# Shaping a minibinder against a SnoaL-like protein

The target is a SnoaL-like domain-containing protein. Its binding site combines the face of a helix with neighbouring strands and loops.

Target sequence: MTTTDLTAATTTDGPALAAELAELRATVRELSDRAAISAVCDRYAMHLDKDRGSDDWFGAVFTDDVHLVFPMGEYKGMDGLAAFQQMARTTFARTHHISGAYAIDLRGDEATVRAHLTAFHVRDAAAPSAHFAIGGHYDAHVVRTPEGWRIRSFTFDLVWNAGEAPGAKGHS

Starting minibinder, 83 residues: SKEAIQKFFNIFAKLHKKLNKGTATDEEIQELKDAFEENKDSIPDDLKKLFEKVQENGKLSKDLLIKYSKEILLKFWDYFLNQ

Modelled complex:
């Protein structure tokens, strides 16, 4: 192995500085992209909980042609998102989602994300101890848009559940 | 029959959104009724009883579907998420 050529230091005038600046910009861009990809996945989880009553956040998280896959089926586009969100809104009074441990494979203007998700569902706001929890993994495909990184596909794989079953108090 | 229940759930989900907006048509409600009859043998008994409860004169009632939609959704979520 040869050491780095020290004669590169003799080119630290204009051209060498430009090359070093370009390399630094590329590194900062990669780090910034990884942070932004993590942030969009985190925003999804937060919006699900804190902005449940609104669809206004969809475009800040998803592309218009998003494809979501859950145990209860597939949901496509903004209309599919709106239908799924309305069902969750009707079913549960509150939710708490934790998304994390992102493994990001960044390739230019696209990335794949593998992550964990735990979700708690409260059926009645007056009785938060009566809740249903799920946990699992998801795979997401994310893309760079003019407005930032957005989720284009999201596939959730359910692993476990705990607590009161969603339908256990539904008999009548 | 899990795929059949997913298809039935998706027909209900599309109609539920329209019921909340007041834009559901009688034809769309009949589509849900037809899907119920087609999948009746695959549907869990508690869901079957709920769909029978929301009928009047052999037709699904908009008002009863709205009234019981949370209970119906809880049963679907239980089916798909409670292992």
């Amino acid at each position: 192995m040869t050491t780095t050529d020290l004669t590169a230091a003799t080119t630290t005038d204009g051209p060498a500085l430009a090359a070093e600046l370009a390399e630094l910009r590329a590194t900062v861009r990669e780090l910034s992209d990884r942070a932004a990809i993590s942030a969009v996945c985190d925003r999804y989880a937060m919006h699900l909980d804190k902005d449940r009553g609104s669809d206004d956040w969809f475009g800040a998280v998803f592309t218009d042609d998003v494809h979501l896959v859950f145990p209860m089926g597939e949901y496509k586009g903004m209309d599919g998102l709106a239908a799924f969100q309305q069902m969750a809104r009707t079913t549960f009074a509150r939710t708490h989602h934790i998304s994390g441990a992102y493994a990001i494979d960044l390739r230019g203007d696209e990335a794949t994300v593998r992550a964990h998700l735990t979700a708690f569902h409260v059926r009645d706001a007056a009785a938060p101890s009566a809740h249903f929890a799920i946990g699992g993994h998801y795979d997401a495909h994310v893309v760079r848009t003019p407005e930032g990184w957005r989720i284009r596909s999201f596939t959730f794989d359910l692993v476990w559940n705990a607590g009161e079953a969603p339908g256990a108090k539904g008999h009548s | 029959s899990k795929e059949a229940i997913q298809k039935f759930f998706n027909i209900f989900a599309k109609l539920h959104k329209k019921l909340n907006k007041g834009t559901a048509t009688d034809e769309e409600i009949q589509e849900l009724k037809d899907a119920f009859e087609e999948n009746k043998d695959s549907i869990p008994d508690d869901l079957k009883k709920l769909f029978e409860k929301v009928q009047e004169n052999g037709k699904l009632s908009k008002d009863l579907l709205i009234k019981y939609s949370k209970e119906i959704l809880l049963k679907f979520w239980d089916y798909f998420l409670n292992q």

All structures and effects described here come from computation, and none is measured by experiment.

On binder helix 1, Q6, F9, A13, H16 and K17 meet the target between P71 and T90. On binder helix 4, W77 sits among target residues including M72, F92 and P166. Each mutant is compared with the parent sequence, meaning the best design so far, and every mutation is in the binder.

## Helix 4 and the target's loops

We begin with F80I, replacing a ring that rests against target P71 and M72. Computed against the parent sequence, the mutation is flat for binding. Isoleucine reaches both residues, suggesting that a ring is not essential here.

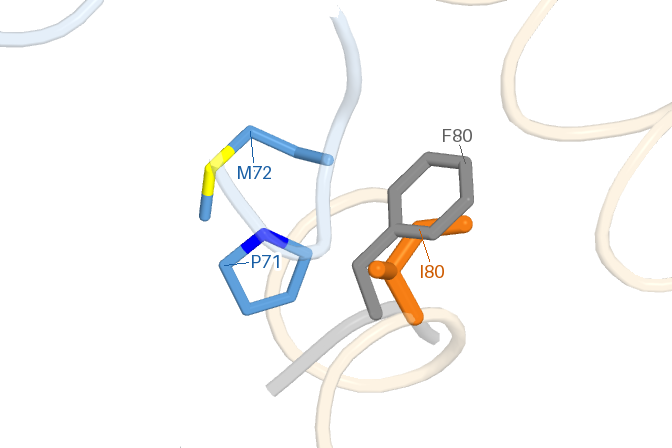
F80I beside target P71 and M72, with the old side chain gray, the new one orange and target residues blue. In every panel, a dashed line is a polar contact in that particular model; some don't hold up in repeat predictions, and the text doesn't count them.

F80W puts a larger ring at the same contact with target P71 and M72. With it included, the binder is expected to track the parent closely. Tryptophan adds target L158, while binder W77 loses some contacts and gains another, so the changes may cancel.

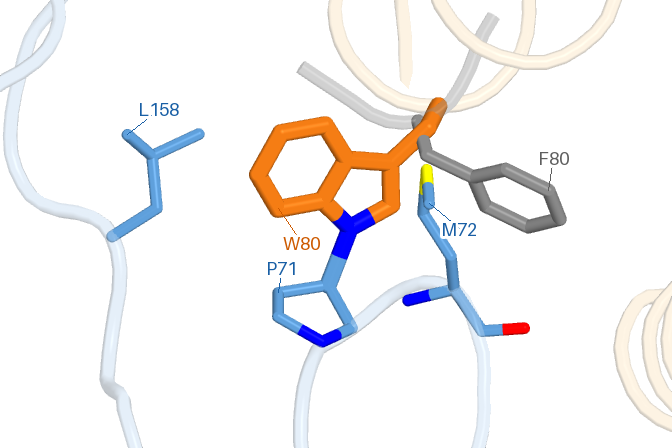
F80W with target P71, M72 and L158.

K75F replaces a lysine that hydrogen-bonds to the backbone of target G167. The mutation has a neutral influence on predicted binding. Phenylalanine only grazes target H171, so the lost bond appears to matter little.

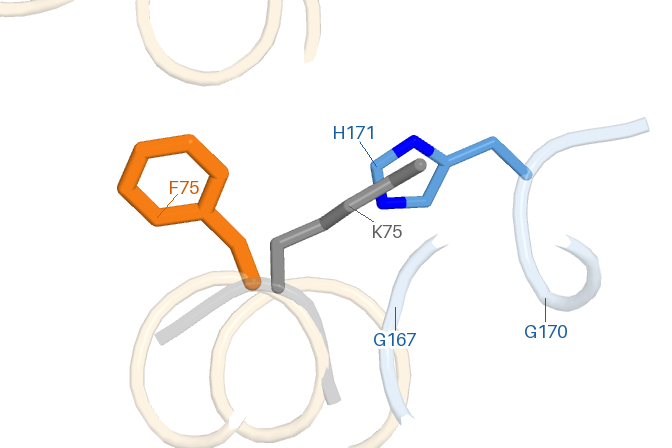
K75F with target G167, G170 and H171.

F80L swaps the ring against target P71 and M72 for leucine. Here the mutation lowers predicted binding. The mutant cannot be placed reliably on the target. Since isoleucine is tolerated, shape may matter as well as hydrophobicity.

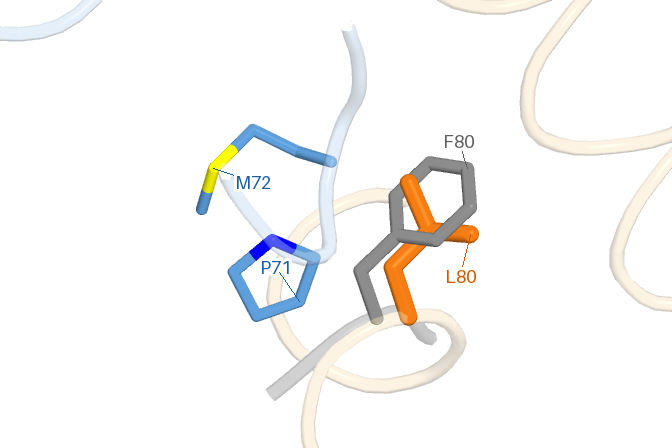
F80L with target P71 and M72.

L74M changes a leucine lying against target T91, R123 and P166. This binder is modelled as comparable to the parent. Methionine keeps only target P166, which suggests some latitude in how this position packs.

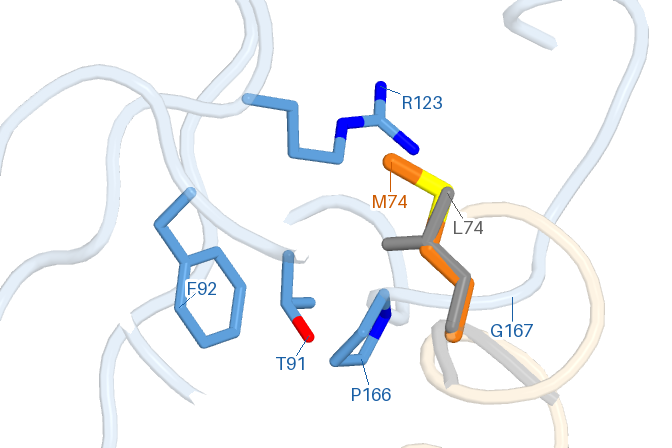
L74M with target T91, R123 and P166.

K75L exchanges the lysine bonded to target G167 for an aliphatic side chain. The change seems to do nothing for predicted binding. Leucine just brushes target G167 and H171, again implying that the hydrogen bond is dispensable.

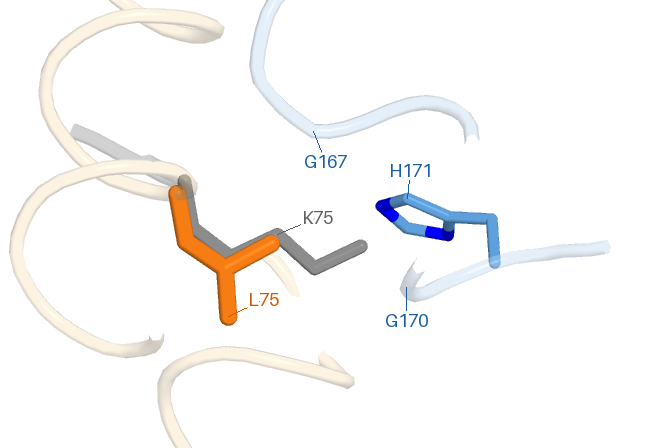
K75L with target G167, G170 and H171.

E71L alters a glutamate that scarcely reaches target S172. The computed result is level with the parent. Leucine finds no lasting partner, probably because it lies at the rim of the interface.

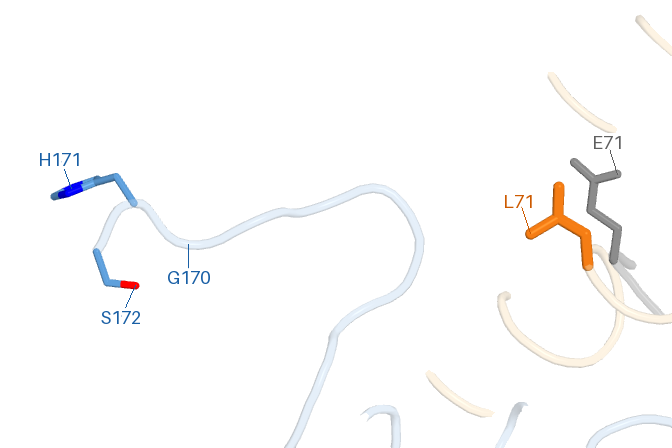
E71L with target G170, H171 and S172.

F80N puts a small amide where the ring meets target P71 and M72. With this mutation, the binder is expected to underperform the parent. No dependable bound structure emerges, but a polar group plausibly suits these nonpolar neighbours poorly.

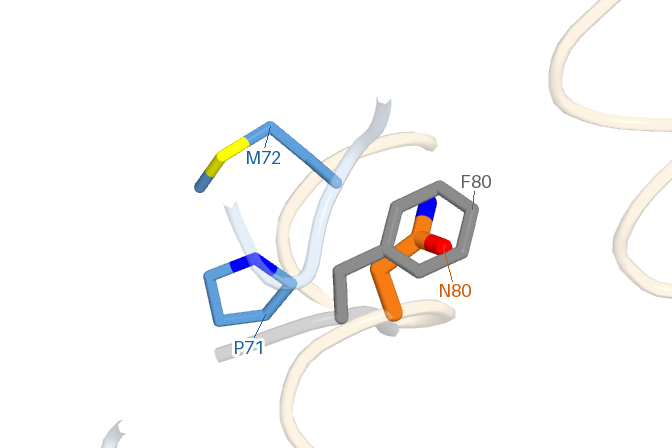
F80N with target P71 and M72.

K70L replaces a lysine that lies along target T90 and T91 and hydrogen-bonds to the backbone of R123. The mutation is predicted to disfavor binding. The mutant's placement is uncertain, though leucine's shorter reach and inability to donate that bond offer a likely reason. The starting design remains the parent sequence.

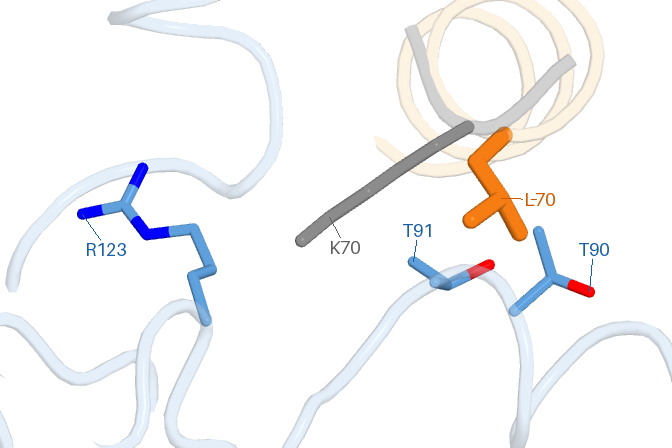
K70L superimposed on the parent's pose, with target T90, T91 and R123.

## Helix 1 and the surface around target Y75

K14Y changes a lysine that has no stable contact with the target. Here predicted binding rises greatly. Tyrosine settles against target Y75, D79, G80 and A83 and hydrogen-bonds to the backbone of K76. Nearby, binder N10 gains a hydrogen bond to the backbone of target E74, and binder K17 a salt bridge with target D79. The broad ring and its hydroxyl probably help by spanning the target's strand and helix. K14Y is carried forward.

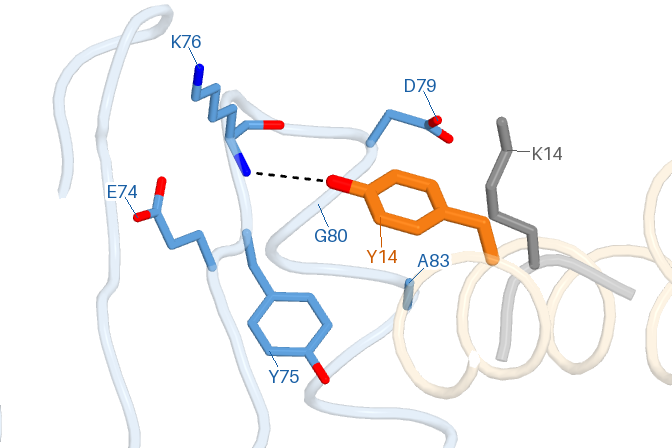
K14Y with target Y75, K76, D79, G80 and A83.

Y14L replaces that tyrosine, which spans target Y75 to A83. This binder is predicted to be weaker than its parent. Leucine touches only target A83, and the salt bridge from binder K17 disappears. Hydrophobic character alone seems unable to replace the ring and hydroxyl.

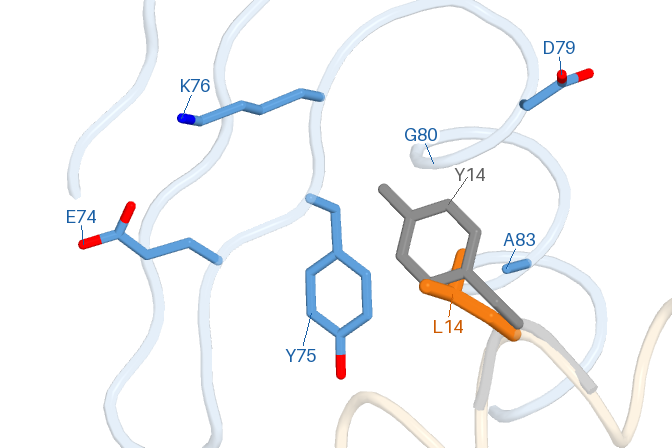
Y14L with target Y75, K76, D79, G80 and A83.

K17G removes the side chain that pairs with target D79 and leans on A82 and A83. The change seems to make no difference in the model. Glycine merely skims target Q86, so the salt bridge probably contributes little, as is common for charge pairs near solvent.

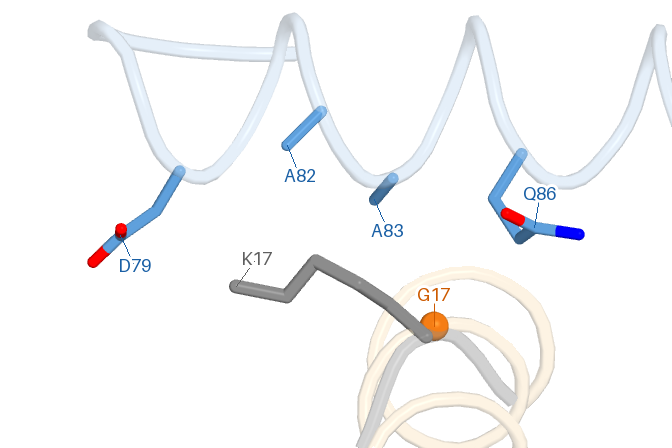
K17G with target D79, A82, A83 and Q86.

N10V replaces an asparagine that hydrogen-bonds to the backbone of target E74 and both bonds to and rests on Y75. Computed against the parent, it is positive for binding. Valine gives up those bonds and fits against target G73 and Y75. Polar groups must shed water to bond at an interface, so a compact nonpolar contact may be the better bargain. N10V joins K14Y in the parent sequence.

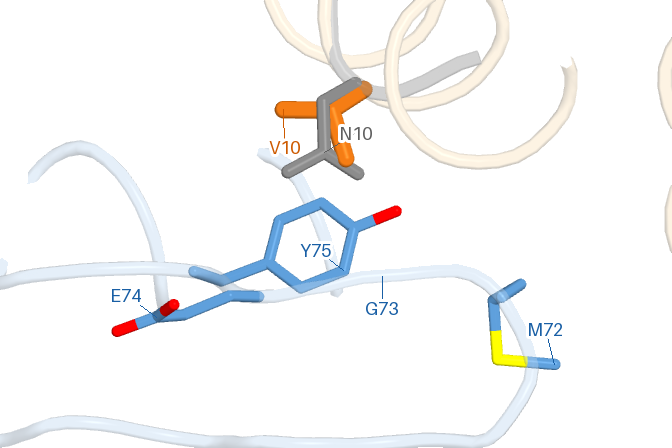
N10V with target G73, E74 and Y75.

## Helix 4 beside target G167

D78F changes an aspartate that contacts target G167. With it included, the binder is expected to stay close to the parent. The ring reaches target F132 and A165, while binder K75 loses its bond to target G167. These contacts do not explain why the added packing brings no gain.

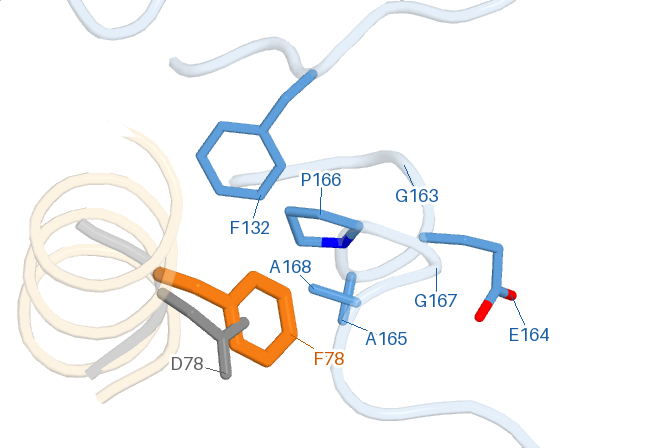
D78F with target F132, A165 and G167.

## Helix 1 against the target helix

K17Y puts a ring in place of the lysine touching target D79, A82 and A83. Its modelled influence on binding is neutral. Tyrosine hydrogen-bonds to target D55 and lies on A82, A83 and Q86, while binder Y14 loses touch with target Y75. This may be an even trade, although the glycine result suggests that the position simply matters little.

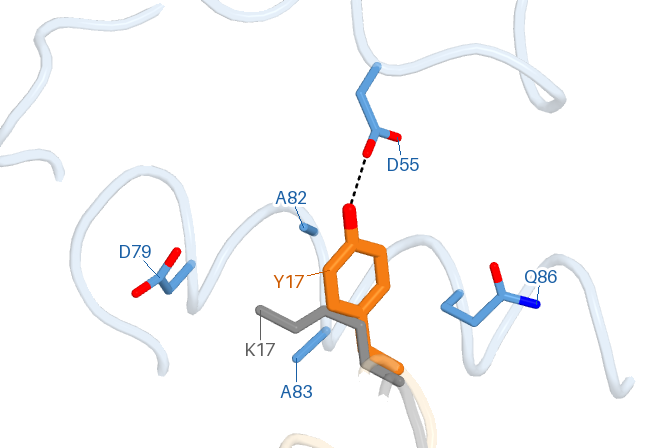
K17Y with target D55, D79, A82, A83 and Q86.

A13V enlarges an alanine whose only partner is target M87. Here the mutation raises predicted binding. Valine keeps that contact and adds target Y75 and A83, probably filling space that alanine leaves open. Contacts also shift along helix 4, where binder W77 now meets target H121. A13V enters the parent sequence.

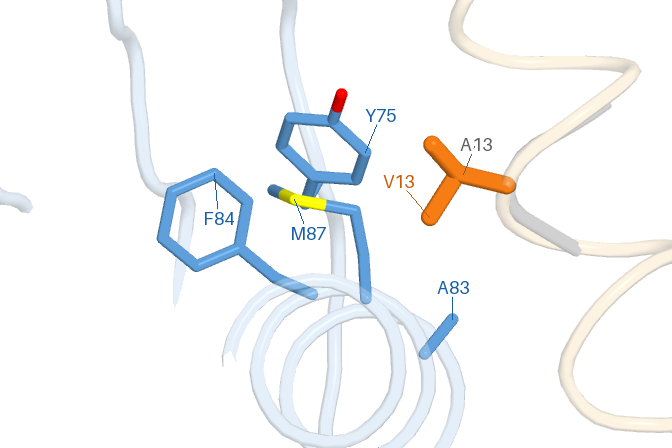
A13V with target Y75, A83, F84 and M87.

Y14K restores lysine where tyrosine covers target Y75, D79, G80 and A83 and bonds to K76. This binder is predicted to be weaker than the parent. Lysine makes only glancing contact with target A83, so the tyrosine appears to matter even with both valines present.

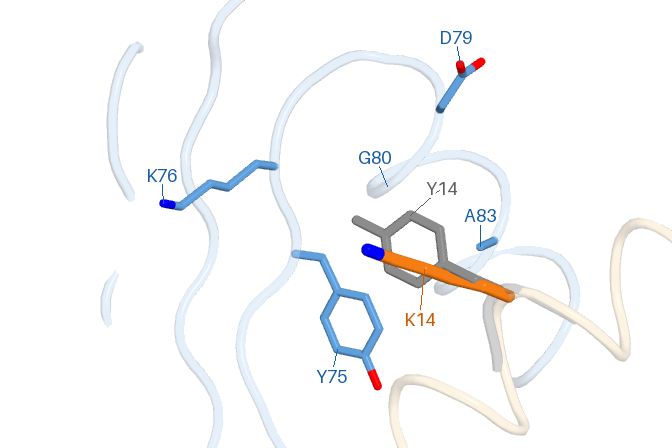
Y14K with target Y75, K76, D79, G80 and A83.

K17M replaces the lysine that now pairs with target D79 and rests on A82, A83 and Q86. The change seems to leave predicted binding as it is. Methionine retains target A82 and A83 without the salt bridge, a further sign that charge is optional here.

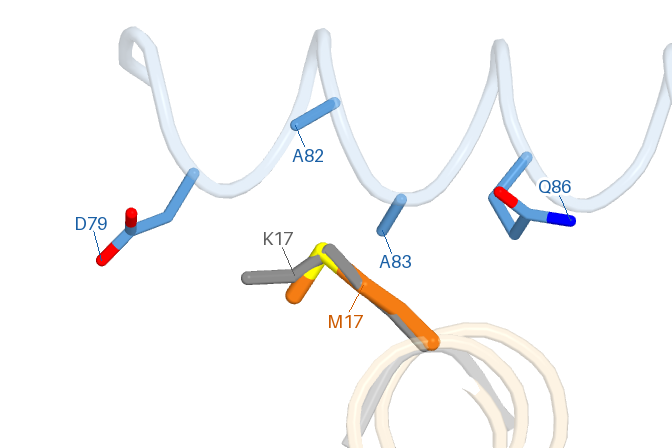
K17M with target D79, A82, A83 and Q86.

## The whole interface

The best design carries N10V+A13V+K14Y and is predicted to bind far better than the start, with a confidently modelled interface.

Final sequence: SKEAIQKFFVIFVYLHKKLNKGTATDEEIQELKDAFEENKDSIPDDLKKLFEKVQENGKLSKDLLIKYSKEILLKFWDYFLNQ

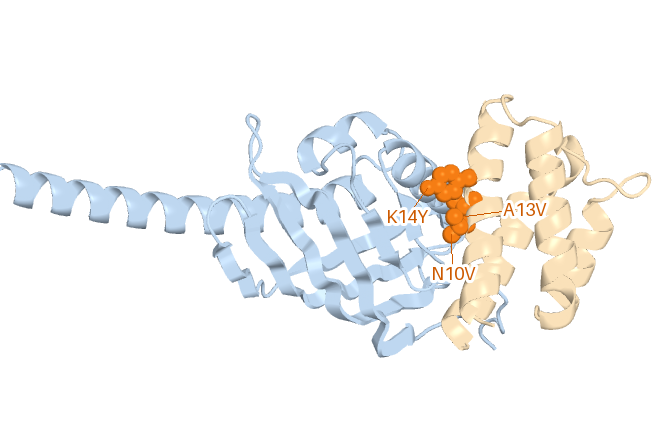
The final complex, with the target pale blue, the binder pale orange and side chains that differ from the start as orange spheres.

On binder helix 1, the predictions favor close coverage of target Y75 and its surroundings. That means compact nonpolar valines at positions 10 and 13, and at 14 a tyrosine that supplies both a broad ring and a hydrogen bond to the target backbone.

On binder helix 4, they favor lysine at 70, within reach of the backbone of target R123, and phenylalanine, isoleucine or tryptophan at 80. Binder Q6, F9, H16, L73, W77 and L81 also line the modelled interface, but their preferences are untested.

The substitutions to avoid are leucine or lysine at binder position 14, leucine at 70, and leucine or asparagine at 80. Binder positions 17, 71, 74, 75 and 78 accept the replacements tried without predicted gain, even where those replacements make new contacts.